Mutations in a minibinder against a Clostridiales N-acetyltransferase

The target is an N-acetyltransferase from Clostridiales bacterium.

Target sequence: MPGRVSSLRGLYIGYTIDTSNKKKEGNRLEILFDKNRFYAGDNKARPLAQITFTKPNDGLIVVDHTFTDPSLRGQGIARKLVEKVADHARQEGLKVGATCSYALKVLQEEQFNDIFQA

Starting binder sequence: DEVVQAIRRAIRLYIRYGRGSEGNIRWLARTIVRQILYSKGYYNYENFNYDEQLRELERILRRMRGELTDEEYRRIRRIARRVLRRLRRRNQ

All structures and binding effects described here are predicted by computation, and none has been measured.

1. What does W27F+Y38S do to the starting design? The pair is predicted to be strongly deleterious. In binder helix 2, Trp27 hydrogen-bonds to target Thr54 and lies against Pro56 and Val62, whereas Phe27, smaller and lacking the ring NH, only rests on Thr54. Ser38 trades the tyrosine's packing against target Asp64 and His65 for a hydrogen bond to His65, and binder Tyr17 loses its bond to the target's Ala118 backbone. Lost aromatic surface probably matters, though neither mutation can be blamed alone.

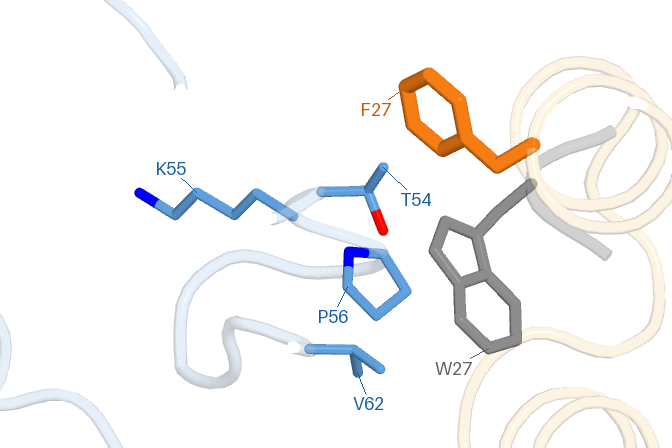
W27F near target Thr54, Pro56 and Val62, with the old side chain gray, the new one orange and target residues blue. Each close-up shows one of several predicted models, with close polar atoms joined by dashes; only those that persist from model to model count as bonds in the text.

2. How does A6M+Y38F fare? Its predicted effect is neutral, so the starting design stays. Met6 in helix 1 keeps alanine's contact with target Thr99 and also reaches Cys100, while Phe38 holds on to target His65 but not Asp64. Binder Arg34 gains contacts with target Thr52, Thr54 and Asp64, but binder Gln35 and Tyr43 lose theirs with Thr99 and Phe67, respectively. The gains and losses may cancel.

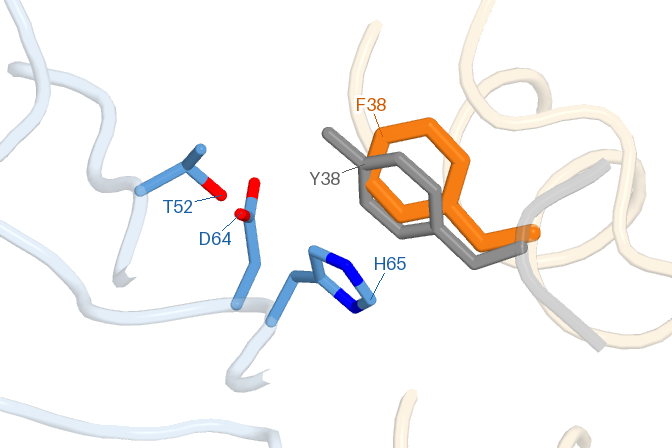
Y38F beside target Thr52, Asp64 and His65.

3. What happens with I36T+E52I? This design is predicted to be deleterious. Neither position, in binder helices 2 and 3, has a lasting contact with the target before or after, so the interface offers no explanation. Both new residues are beta-branched, and the swaps in polarity might unsettle the binder's own fold.

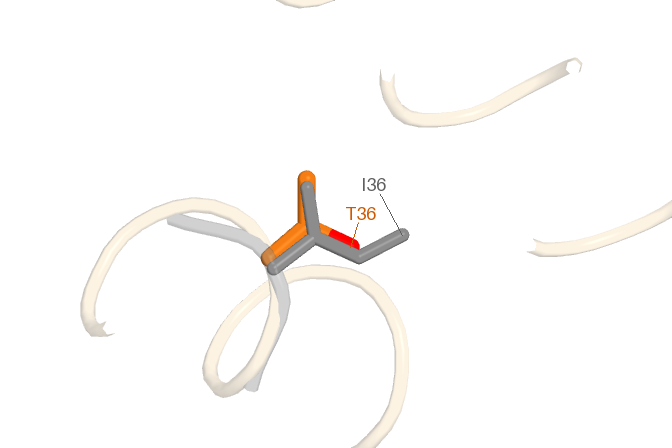
I36T, with no target residue near enough to draw.

4. Does R16Q change anything? The mutation is predicted to be neutral and is not kept. Arg16 in helix 1 hydrogen-bonds to the backbone of target Ala118, while Gln16 only grazes Gln117 and Ala118. Binder Tyr17 also loses its bond to that backbone, and binder Asn24 its packing against target Pro56, which suggests that these contacts are dispensable.

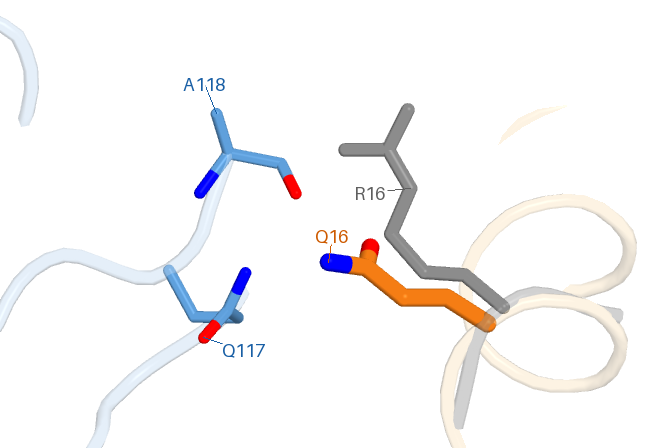
R16Q next to target Gln117 and Ala118.

5. What is the effect of A10L? It is predicted to be strongly deleterious. Ala10 in helix 1 just brushes target Thr99, and leucine packs against it. Binder Trp27 and Gln35 gain packing with target Thr54 and Asp64, respectively, while binder Tyr38 comes away from Asp64. These contacts do not explain so large a drop, but leucine may crowd a spot that suits a small residue.

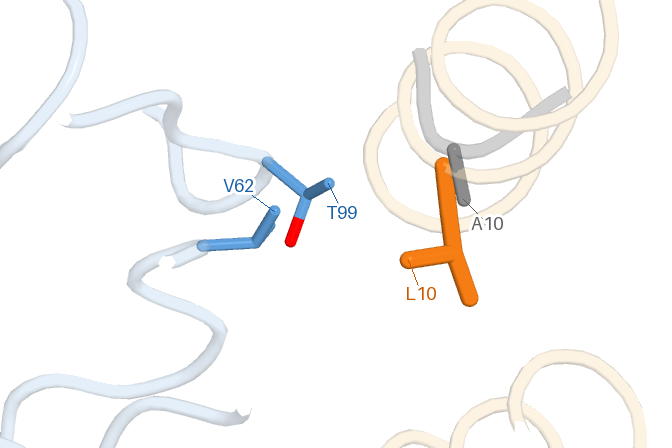
A10L with target Val62 and Thr99.

6. How does L13H+Y43N compare with the starting design? The combination is predicted to be deleterious. Leu13 in helix 1 sits against target Val62, whereas the more polar His13 only skims Leu60 and nearby residues. In a binder loop, Asn43 keeps the tyrosine's contact with target Phe67 and replaces its packing against His65 with a hydrogen bond. Binder Tyr38 gains a bond to target Thr52, and binder Asn24 loses its packing with Pro56. Losing the hydrophobic Val62 contact is a plausible cause, but either mutation could be responsible.

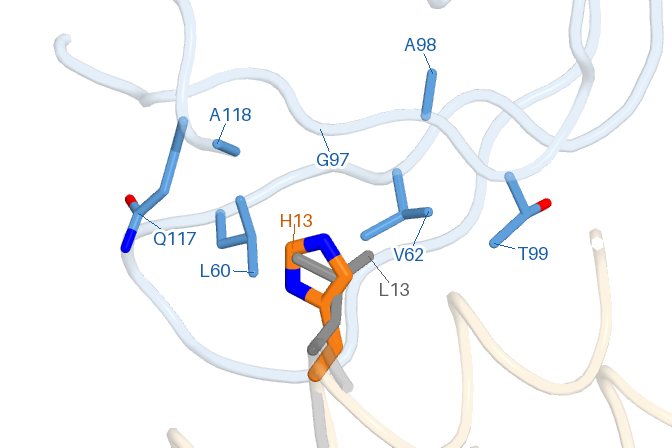
L13H among target Leu60, Val62, Gly97, Gln117 and Ala118.

7. What comes of R34K+Y45F? The pair is predicted to be beneficial, and both mutations carry forward in the best design so far. Lys34 in helix 2, like the arginine, makes only glancing contact with target Thr54 and Asp64. Binder loop position 45 has no persistent target contact as tyrosine or phenylalanine. The contacts reveal neither the reason for the gain nor which mutation supplies it.

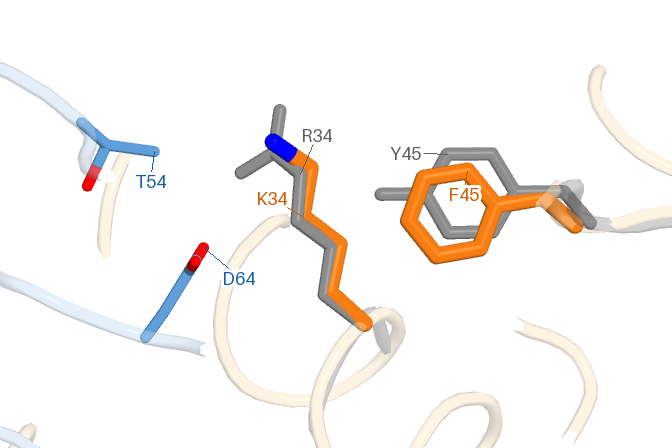
R34K+Y45F with target Thr54 and Asp64, the old binder overlaid on the new pose.

8. What does L13E+R30L do to the best design so far? A strongly deleterious effect is predicted. Beforehand, binder Leu13 rests on target Val62 and binder Arg30 in helix 2 has no stable target contact. Afterwards, the binder cannot be placed reliably, so the new contacts are unknown. Burying a charge beside valine is probably costly, although R30L may contribute.

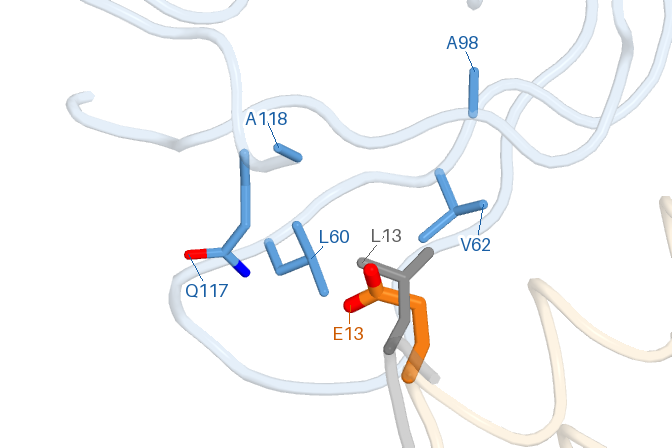
L13E with target Leu60, Val62, Ala98, Gln117 and Ala118.

9. How does W27Q turn out? It is predicted to be strongly deleterious. Gln27 touches target Thr54 but lacks the tryptophan's hydrogen bond there and its packing against Pro56 and Val62. The binder shifts, gaining contacts that include a salt bridge from its Glu46 to target Arg46, while its Ala6 and Gln35 lose contacts with target Thr99 and its Tyr38 leaves Asp64. This single mutation suggests that the broad indole ring anchors the pose.

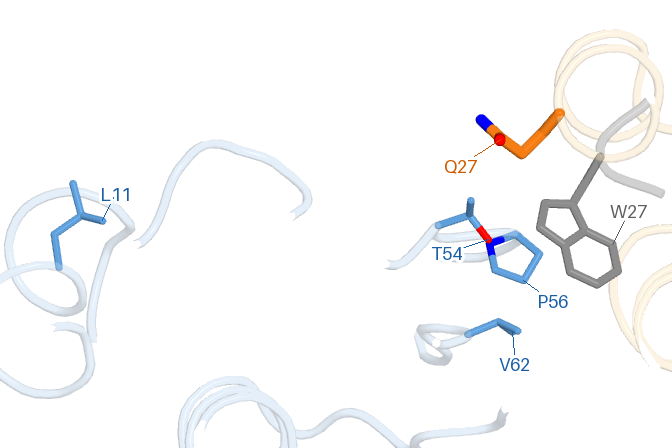
W27Q near target Leu11, Thr54, Pro56 and Val62.

10. Does K34A make a difference? The prediction is neutral, and lysine stays. Ala34 gives up a faint contact with target Thr54 and still brushes Asp64, while binder Tyr38 and Asn44 gain hydrogen bonds to target Thr52 and the Ala45 backbone, respectively. A positive charge at binder position 34 appears unnecessary.

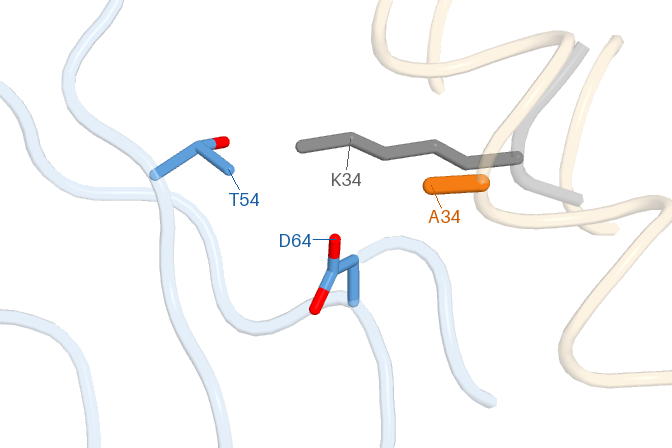
K34A beside target Thr54 and Asp64.

11. What about R16E+K34Y? Together they are predicted to be deleterious. Glu16 loses arginine's hydrogen bond to the target's Ala118 backbone, and Tyr34 scarcely reaches target Asp64. Since R16Q loses the same bond without penalty, a negative charge near the end of the target chain, or the bulk of Tyr34, is a likelier cause.

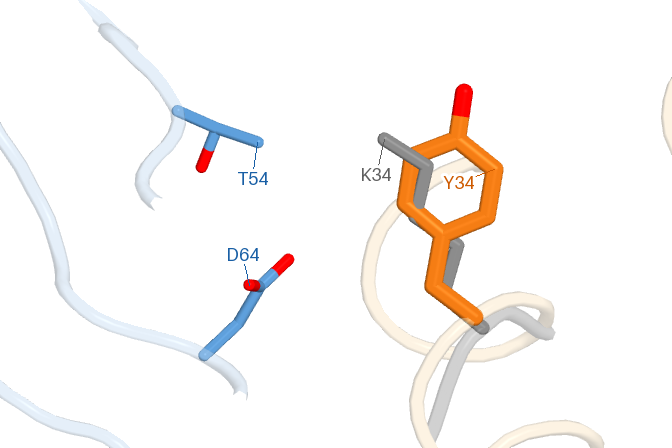
K34Y with target Thr54 and Asp64.

12. How does R16K fare? This mutation is predicted to be neutral, so arginine remains. Lys16 keeps the charge but loses the backbone bond, lying loosely by target Gln117 and Ala118. As with glutamine, that bond seems to count for little.

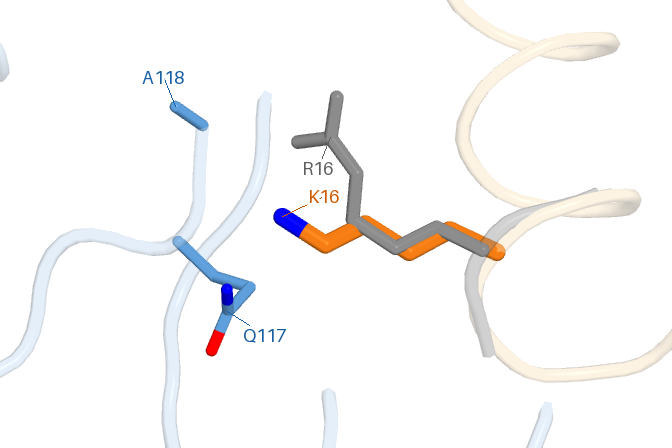
R16K near target Gln117 and Ala118.

13. What follows from Q35N? The predicted effect is deleterious. Gln35 in helix 2 hydrogen-bonds to the target's Asp64 backbone and to Thr99, while Asn35 only grazes both residues. Asparagine offers the same amide on a chain one carbon shorter, so reach is probably what matters.

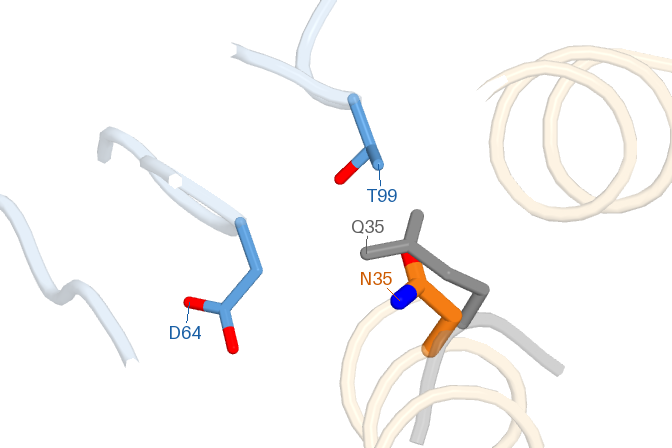
Q35N with target Asp64 and Thr99.

14. What does R86Y+R90A do? The design is predicted to be neutral and is set aside. Both positions lie in binder helix 4 and make no sustained target contact before or after, which fits the lack of effect from removing two positive charges.

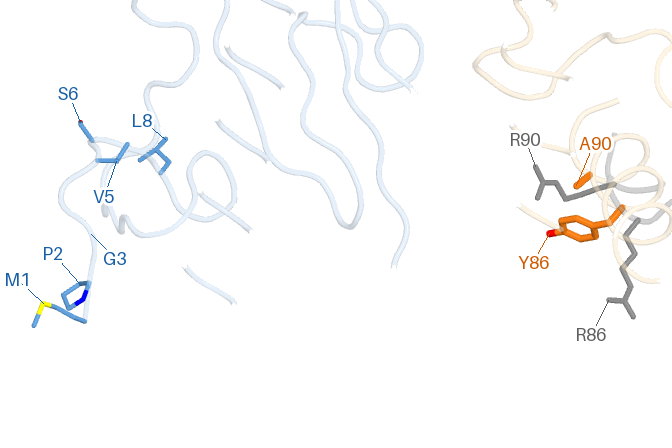
R86Y+R90A with target Met1, Pro2, Gly3, Val5, Ser6 and Leu8.

15. What is the effect of N24F? It is predicted to be beneficial and joins the best design so far. Asn24 in helix 2 lies against target Pro56 and hydrogen-bonds to its backbone. Phe24 gives up that bond but packs against both Pro56 and Leu60. Covering this nonpolar patch seems to be worth more than the hydrogen bond.

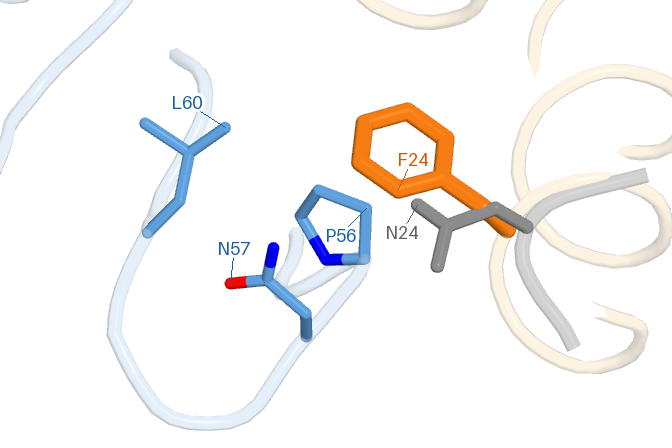
N24F beside target Pro56, Asn57 and Leu60.

16. How does T31E compare with the best design so far? It is predicted to be neutral and is not adopted. Thr31 in helix 2 lightly touches target Thr54, whereas Glu31 hydrogen-bonds to Thr99 and presses against Asp64. Binder Lys34 also gains a salt bridge to target Asp64. Repulsion between the two neighboring carboxylates may offset these gains.

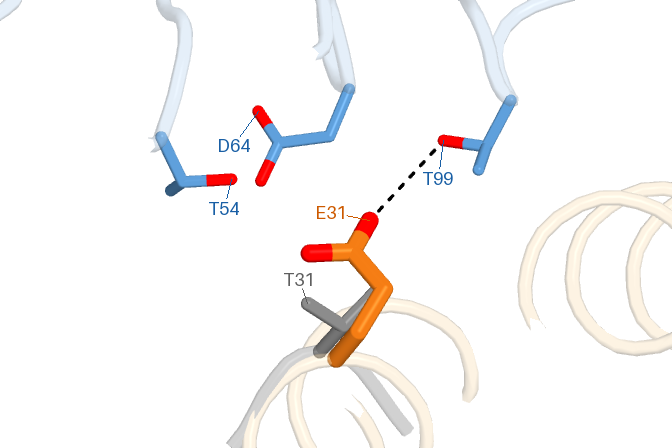
T31E among target Thr54, Asp64 and Thr99.

The best design overall carries N24F+R34K+Y45F. Together these mutations are predicted to be strongly beneficial relative to the start, and the interface is modelled with confidence.

Final binder sequence: DEVVQAIRRAIRLYIRYGRGSEGFIRWLARTIVKQILYSKGYYNFENFNYDEQLRELERILRRMRGELTDEEYRRIRRIARRVLRRLRRRNQ

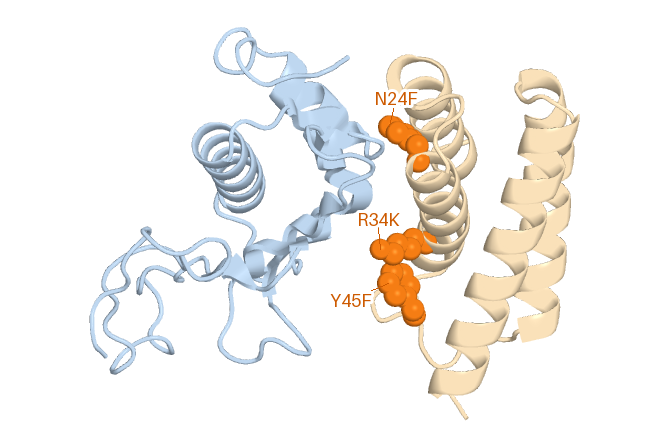
The final complex, with the target pale blue, the binder pale orange and the side chains that differ from the start as orange spheres.

The predictions favor a binder that covers the target's Pro56, Leu60 and Val62 with large nonpolar side chains: tryptophan at 27, phenylalanine at 24 and probably leucine at 13. They also favor a small residue at binder position 10 and glutamine at 35, long enough to bridge target Asp64 and Thr99. Binder Tyr38 and Tyr43 cover the region around target His65, though neither is tested alone. Binder Glu2, Ala6, Arg9 and Tyr17 supply further contacts whose individual worth is unknown. Lys34 and Phe45 are favored as a pair, yet position 34 also accepts alanine, and position 16 accepts glutamine or lysine.

The predictions argue against shrinking binder Trp27, shortening Gln35 or placing a residue as bulky as leucine at 10. Less certainly, because the evidence comes from paired mutations, they disfavor polar or charged residues at 13, glutamate at 16 together with tyrosine at 34, and I36T+E52I away from the interface.